Editing a minibinder against a bacterial response regulator

The starting design was a helical minibinder of 79 residues, and its target was a response regulator transcription factor from Alphaproteobacteria, possibly just one domain of it. Every structure and binding outcome here came from computation, not experiment.

Target: MFHQPLVAIIDDDHSLRDALAGLVRSLGYRTQLSPSADLYLPMMMQDRPDCIVTDIQMPGMDGITLKHWLDDHGHAIPLIMITSRTEENLLARARDAQPFCLLRKPFDADQLIACIDRALGVAGA

Starting design: NLYEEFLKIAKEFLENGTPDDQAREYMVDVFEKFEKLFERLIDEGDSMNPEEIEDIKMKLELYIKQFKIIMKRVKARRQ

Predicted structure:
């Protein structure tokens, strides 16, 4: 058919990345997978995603830095942040980056699905 | 208990489901990933800290949701 939404999933945890990819594909979307933001950026430039799901804490470029990078380079791609951290200063930095959604682990699948669907405009937000 | 209940539901559906070969293969794959991770929780859970246990449980529940979404679509397409 025409355009099938593309969702990028960036997480250094292989098993979580796999579980998220399967869930997103079950919704009828395509996926791009990367273990890091640094490895992901060249992929984005070749096939631009409609939405990004990223963990905050990653080796190299973290998810907050990725969001700022996208803003600085004029990429208006909705970005959903995921974090297991509860530190107030980290959460404040995350919110200041203005992600489309900020999800704290553990989250249920319905929370993530709702964020992705809203980011893609599928549910008519 | 939740995970054992899902195992029973998933096995029953896969044994009794109408063949949609492609969807069935995908559901079997999801089920096998769930089983492997669940076995790890059972076998190694006593040596895990609470954060590790919580992380595994979240992943198990993501697989459950994925399976259920596909199952609903298969049921809706049965004609």
């Amino acid at each position: 058919m025409f355009h099938q939404p593309l969702v990028a999933i960036i997480d250094d945890d292989h098993s979580l990345r796999d579980a998220l990819a399967g869930l997103v594909r079950s919704l009828g979307y395509r996926t791009q997978l990367s273990p890091s933001a640094d490895l992901y950026l060249p992929m984005m430039m070749q096939d631009r995603p409609d939405c990004i799901v990223t963990d905050i804490q990653m080796p190299g470029m973290d998810g907050i830095t990725l969001k700022h990078w996208l803003d600085d380079h004029g990429h208006a791609i909705p970005l959903i942040m995921i974090t297991s951290r509860t530190e107030e200063n980290l959460l404040a930095r995350a919110r200041d980056a203005q992600p489309f959604c900020l999800l704290r682990k553990p989250f249920d699948a319905d929370q993530l699905i709702a964020c992705i669907d809203r980011a893609l405009g599928v549910a008519g937000a | 208990n939740l995970y054992e209940e899902f195992l029973k539901i998933a096995k029953e559906f896969l044994e009794n489901g109408t063949p949609d070969d492609q969807a069935r293969e995908y559901m079997v794959d999801v089920f096998e990933k769930f089983e492997k991770l669940f076995e790890r929780l059972i076998d190694e859970g006593d040596s895990m800290n609470p954060e590790e246990i919580e992380d595994i449980k979240m992943k198990l529940e993501l697989y459950i949701k994925q399976f259920k979404i596909i199952m609903k679509r298969v049921k809706a397409r049965r004609q």

The binder's third helix lay along the target helix running from S15 to L27. Binder M58 and L62 met a largely nonpolar patch that included target L16, A19, F107 and A109. Around them, binder K59 and K65 formed salt bridges with target D13 and D110, while K33, on the second helix, paired with target D18.

Each design was made from the best so far, the incumbent, and compared with it. Edited positions belong to the binder, and the residues they touch belong to the target.

Design 1. The edits were Y to H at position 26 and Y to L at position 63. Y26 had hydrogen-bonded to the backbone of target G22, while Y63 had hydrogen-bonded to D18 and rested on A19. The pair was predicted to destabilize the complex and was dropped. Neither replacement kept a steady contact, and binder K33 lost its salt bridge. The shorter side chains probably fell short of the target, though their effects could not be separated.

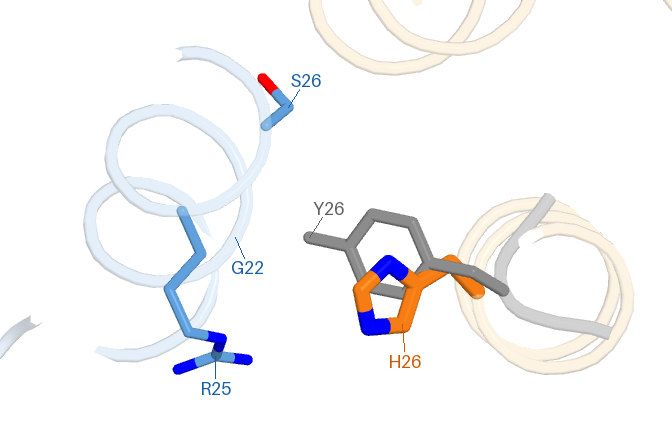
Y to H at position 26 near target G22, R25 and S26, with the old side chain gray, the new one orange and target residues blue. Each close-up shows one of several predicted models, with close polar atoms joined by dashes; only those that persist from model to model count as bonds in the text.

Design 2. L became M at position 2, which had no steady target contact, and L became I at position 62, which had packed on A19 and A109. Predicted to stabilize the complex, this design became the incumbent. I62 touched A19 and L23, and binder Q66 gained a hydrogen bond to the G22 backbone, although Y63 lost its bond to D18. Altered nonpolar packing may have helped, but neither edit was tested alone here.

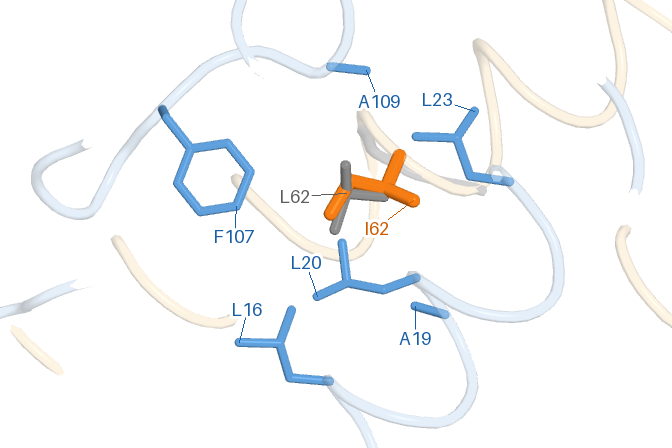
L to I at position 62 among target A19, L23, F107 and A109.

Design 3. F changed to H at position 6, a first-helix site with no lasting hold on the target. Predicted stability stayed about level, so the incumbent remained. H6 made no steady contact either, which probably explains the indifference.

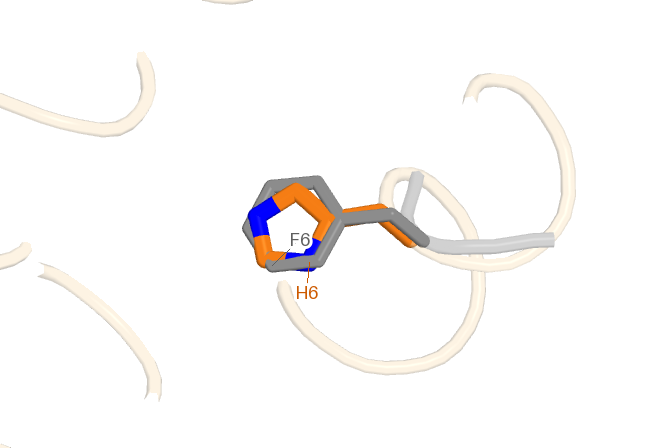
F to H at position 6, with no target residue close enough to draw.

Design 4. This design combined D to H at position 55 with I to L at position 62. D55 had sat near the like-charged D13, and I62 against A19 and L23. The prediction was a destabilized complex, and both edits were discarded. H55 only grazed S84 and K105, L62 packed on A19, L20 and A109, and binder Q66 lost its hydrogen bond. Any relief from charge repulsion apparently did not offset the other changes.

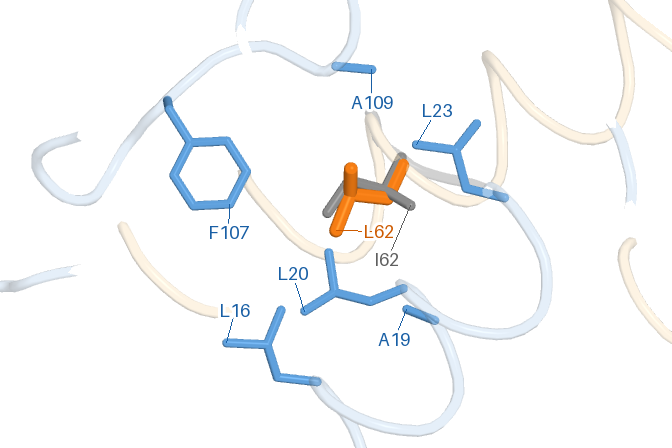
I to L at position 62 beside target A19, L20, L23 and A109.

Design 5. Q changed to E at position 66, where it had packed on G22 and L23 and hydrogen-bonded to the G22 backbone. The complex was predicted to be about as stable, and Q stayed. E66 kept the packing but, lacking an amide donor, lost the bond. Binder Y63 regained its bond to D18, perhaps compensating.

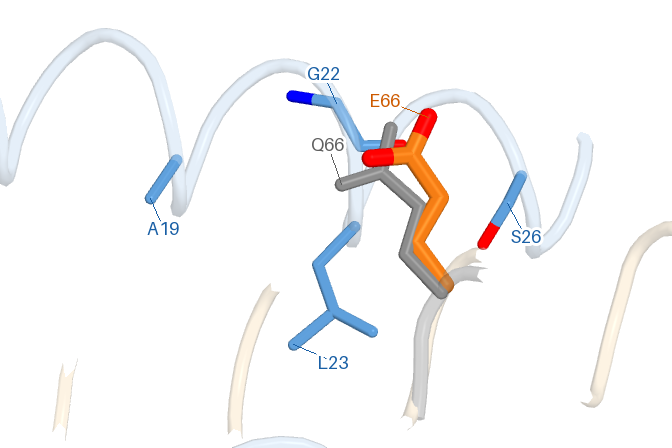
Q to E at position 66 beside target G22 and L23.

Design 6. The edit was V to A at position 30, a second-helix residue without steady target contact. It was predicted to stabilize the complex and joined M2 and I62 in the new incumbent. A30 made no steady contact either, but binder K33 now packed on D18, I62 on F107 and Q66 on S26, while Q66 lost its hydrogen bond. The smaller side chain may have let the helices settle differently, an indirect effect.

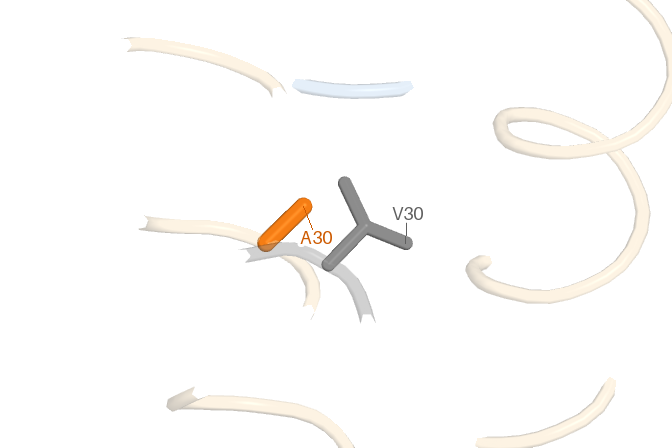
V to A at position 30, with no target residue near enough to show.

Design 7. R became D at position 73. In the incumbent, R73 had hydrogen-bonded to the backbone of target S26 and L27 and leaned on L27. Little change in stability was predicted, and the edit was not kept. The short aspartate made no steady contact, suggesting that the bonds at this edge contributed little.

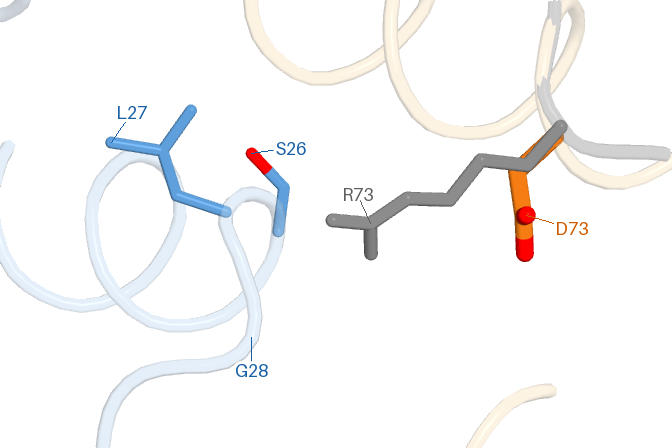
R to D at position 73 near target S26, L27 and G28.

Design 8. K changed to E at position 59, where lysine had formed a salt bridge with D13, hydrogen-bonded to S15 and packed on S15 and L16. The charge reversal was predicted to be roughly neutral, leaving the incumbent in place. E59 kept the S15 and L16 contacts but faced D13 with a like charge. New salt bridges from binder E54 and D55 to target R85 may have covered the cost.

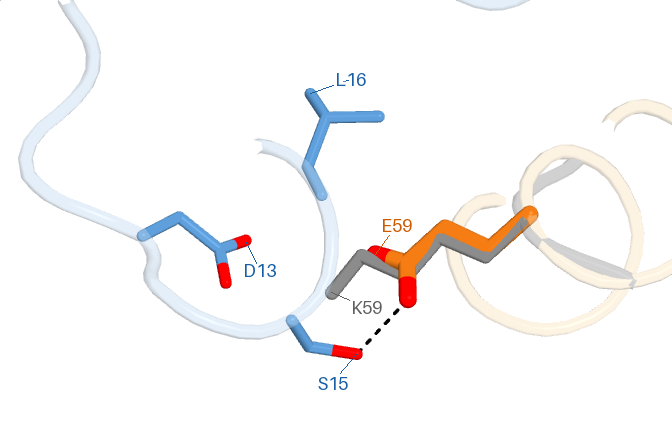
K to E at position 59 beside target D13, S15 and L16.

Design 9. The edits were E to L at position 54, which had rested on P106, and I to V at position 62, which had touched A19, L20, L23 and F107. Together they left predicted stability essentially unchanged and were set aside. L54 merely brushed P106, and V62 kept all but the F107 contact. A smaller nonpolar side chain seemed adequate there.

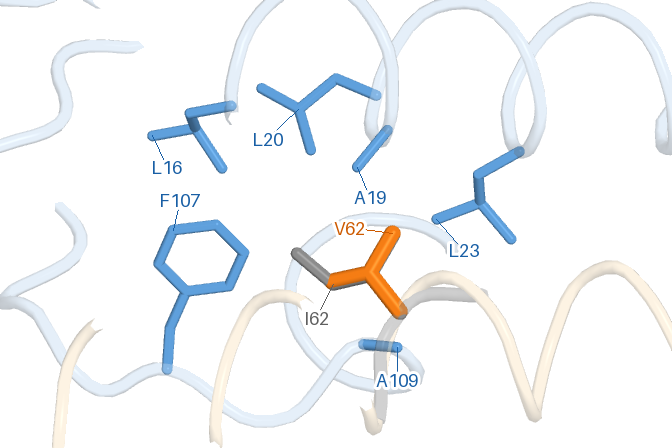
I to V at position 62 among target A19, L20, L23 and F107.

Design 10. The sole edit was I to L at position 62, taking out the isoleucine that met A19, L20, L23 and F107. It was predicted neither to stabilize nor to destabilize the complex appreciably, so I62 stayed. L62 packed on A19, L20 and A109. The patch apparently accepted either isomer in this background, which cautions against crediting design 2 to isoleucine alone.

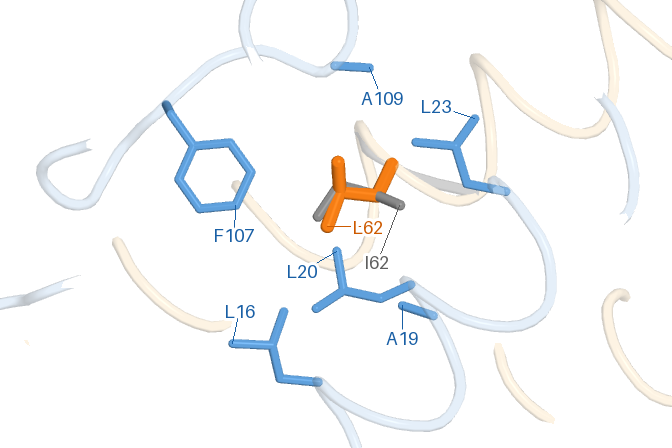
I to L at position 62 against target A19, L20 and A109.

Design 11. Q became D at position 66, and I became T at position 70. Q66 had lain against target G22, L23 and S26, and I70 against S26. With predicted stability about the same, the incumbent held. D66 retained G22 and L23, while T70 only skimmed S26. Close packing on that serine appeared dispensable.

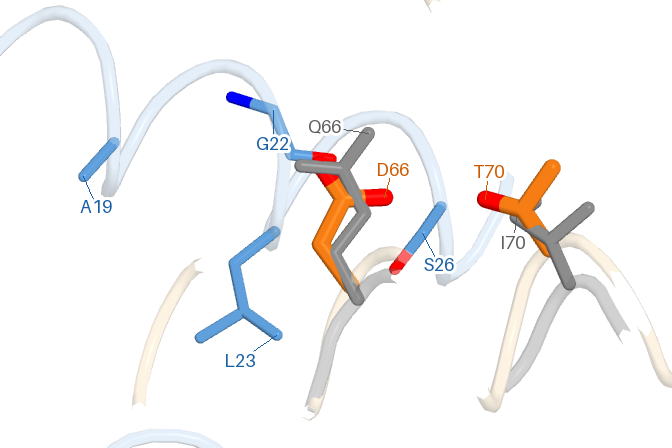
Q to D at position 66 and I to T at position 70 along target G22, L23 and S26.

Design 12. This design paired K to R at position 59 with K to H at position 65. K59 had engaged D13, S15 and L16, while K65 had stretched across L23, A109 and I113 and paired with D110. The edits were predicted to destabilize the complex and were rejected. R59 kept the salt bridge but lost S15. H65 lost L23 and I113 and had a hydrogen bond to D110 in place of the salt bridge. Histidine's shorter reach and weaker charge were plausible causes, but R59 could have contributed.

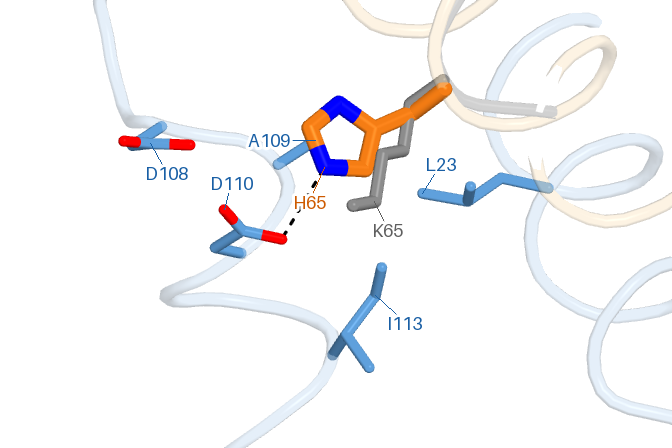
K to H at position 65 near target L23, A109, D110 and I113.

Design 13. Q changed to N at position 66, where it had touched target G22, L23 and S26. A destabilized complex was predicted, so Q66 was retained. N66 lost S26, and binder R73 stopped packing on L27. The contacts did not explain the result, since design 11 had similar losses without a penalty.

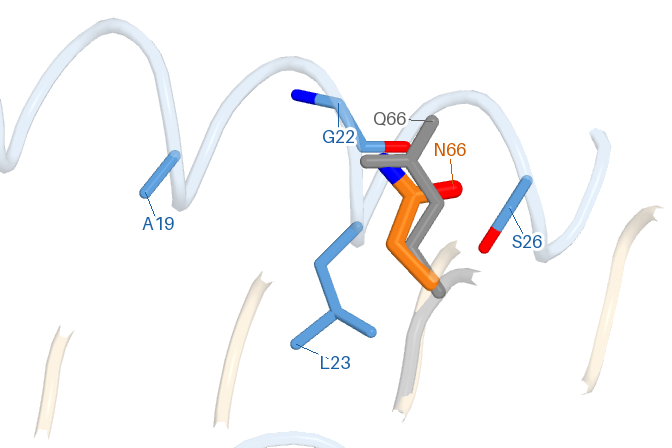
Q to N at position 66 beside target G22, L23 and S26.

Design 14. L became S at position 37, which had only grazed S15, and K became Y at position 59, which had contacted D13, S15 and L16. These edits were predicted to destabilize the complex severely and were discarded. S37 had no steady contact, and Y59 hydrogen-bonded to D13 while packing on S15 and L16. Binder K33 lost D18 and I62 lost F107, although the R85 salt bridges reappeared. Given design 8, losing lysine's charge seemed an insufficient explanation. Tyrosine's bulk or weakened packing within the binder around S37 may have mattered.

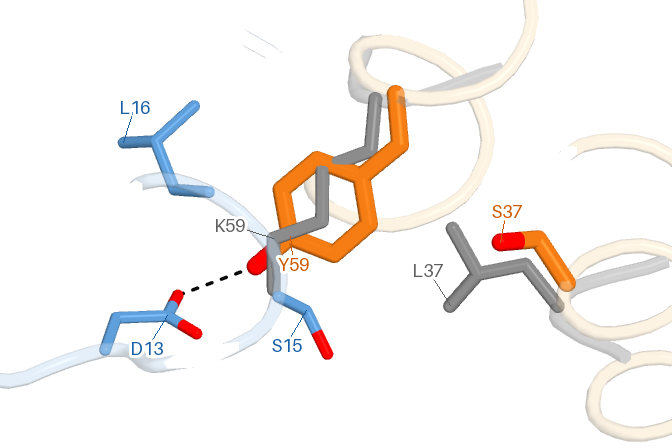
K to Y at position 59 and L to S at position 37 near target D13, S15 and L16.

Design 15. The edits were Y to R at position 26, which had rested on R25, and K to R at position 65, which had met L23, A109, I113 and D110. Predicted stability hardly moved, and neither was adopted. R26 packed on R25 despite their like charges. R65 kept L23, A109 and the D110 salt bridge, suggesting that another long, positive side chain could serve.

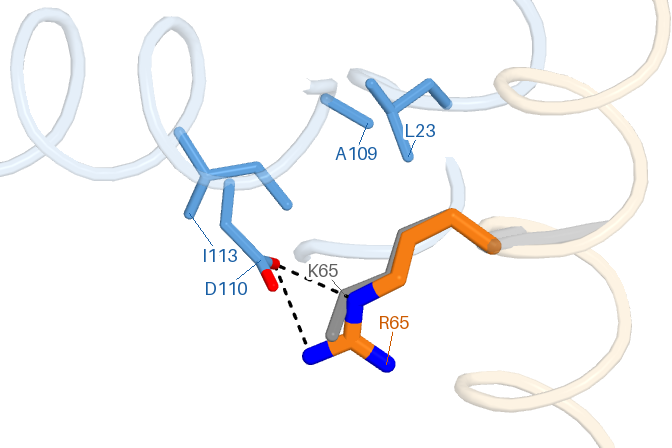
K to R at position 65 among target L23, A109, D110 and I113.

Design 16. D changed to H at position 55, near D13, and R to K at position 73, which had held the backbone of target S26 and L27. The pair was predicted to leave the complex about as stable, and the incumbent stood. H55 packed on K105, while K73 kept only the bond to S26. Removing the like charge near D13 again brought no evident benefit.

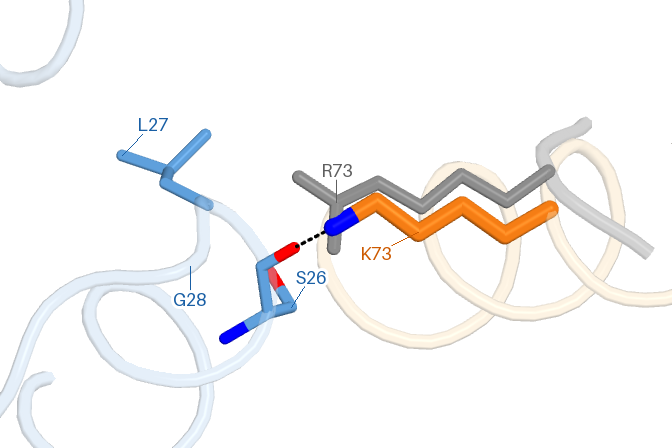
R to K at position 73 beside target S26, L27 and G28.

Design 17. I became K at position 62, and Q became N at position 66. I62 had nestled against target A19, L20, L23 and F107, and Q66 against G22, L23 and S26. The combination was predicted to destabilize the complex greatly and was dropped. The binder adopted a different pose, with K62 forming a salt bridge to D108 and N66 touching D110. N66 had been unfavorable alone, but the larger loss probably reflected the cost of burying a charge in the nonpolar patch.

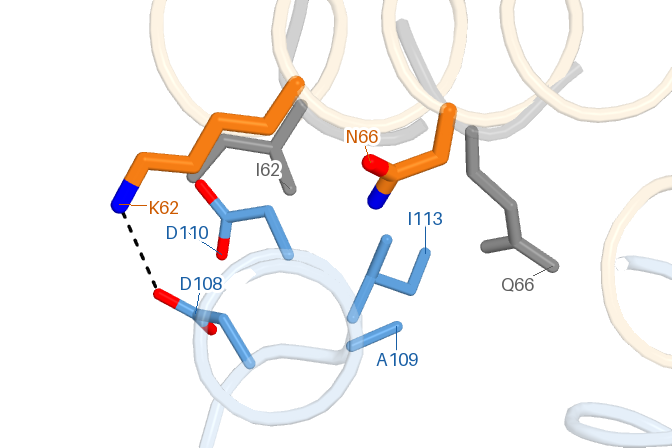
I to K at position 62 and Q to N at position 66 near target D108, A109, D110 and I113, with the old binder laid onto the new pose.

Design 18. Y changed to K at position 26, where the ring had lain on R25. No real shift in stability was predicted, so Y26 stayed. K26 made no steady contact, implying that the packing on R25 was expendable.

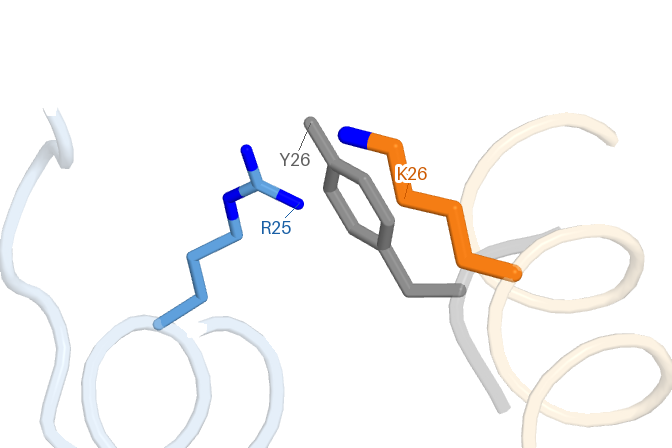
Y to K at position 26 near target R25.

Design 19. This design joined I to L at position 62 with Q to E at position 66. The old residues had covered target A19, L20, L23 and F107, and G22, L23 and S26, respectively. Stability was predicted to match the incumbent's closely, and the edits were not kept. L62 touched A19 and A109, while E66 preserved glutamine's packing. Both edits had been tolerated singly, and they apparently remained compatible together.

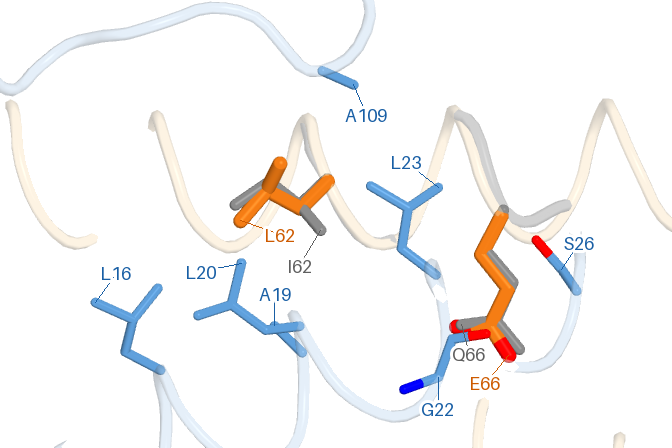
I to L at position 62 and Q to E at position 66 against target A19, G22, L23, S26 and A109.

The best overall was design 6, carrying L to M at position 2, V to A at position 30 and L to I at position 62. Its interface was modelled with confidence, and it was predicted to form a more stable complex than the start.

Final design: NMYEEFLKIAKEFLENGTPDDQAREYMVDAFEKFEKLFERLIDEGDSMNPEEIEDIKMKLEIYIKQFKIIMKRVKARRQ

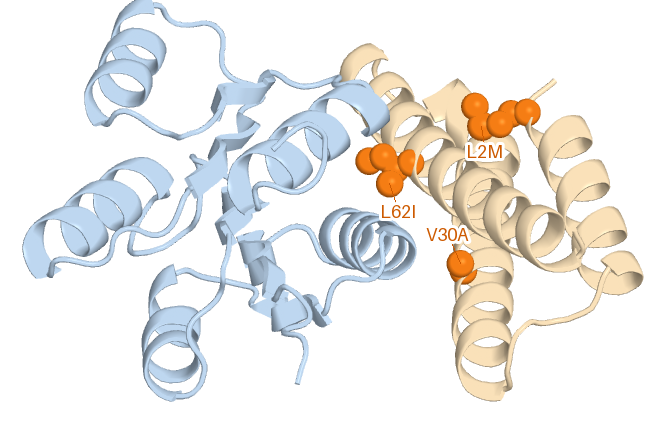
The final complex, with the target pale blue, the binder pale orange and side chains that differ from the start as orange spheres.

For this target, the predictions favored a helix with a nonpolar center. Binder position 62 suited I, L or V against target A19 and its neighbors, next to M58, which covered L16 and K105 through F107 but was never varied. Position 65 suited a long, positive K or R that could cross L23 and A109 and pair with D110. Position 66 accepted Q or E against G22 and L23, and position 59 accepted K or E against S15 and L16. Behind the interface, A was preferred to V at position 30, while the edge contacts of positions 26, 70 and 73 appeared to matter little.

The predictions argued against N at position 66 and, by inference, a charge at position 62. They also disfavored H26 with L63, H55 with L62, R59 with H65 and especially S37 with Y59, although these paired edits left individual blame uncertain.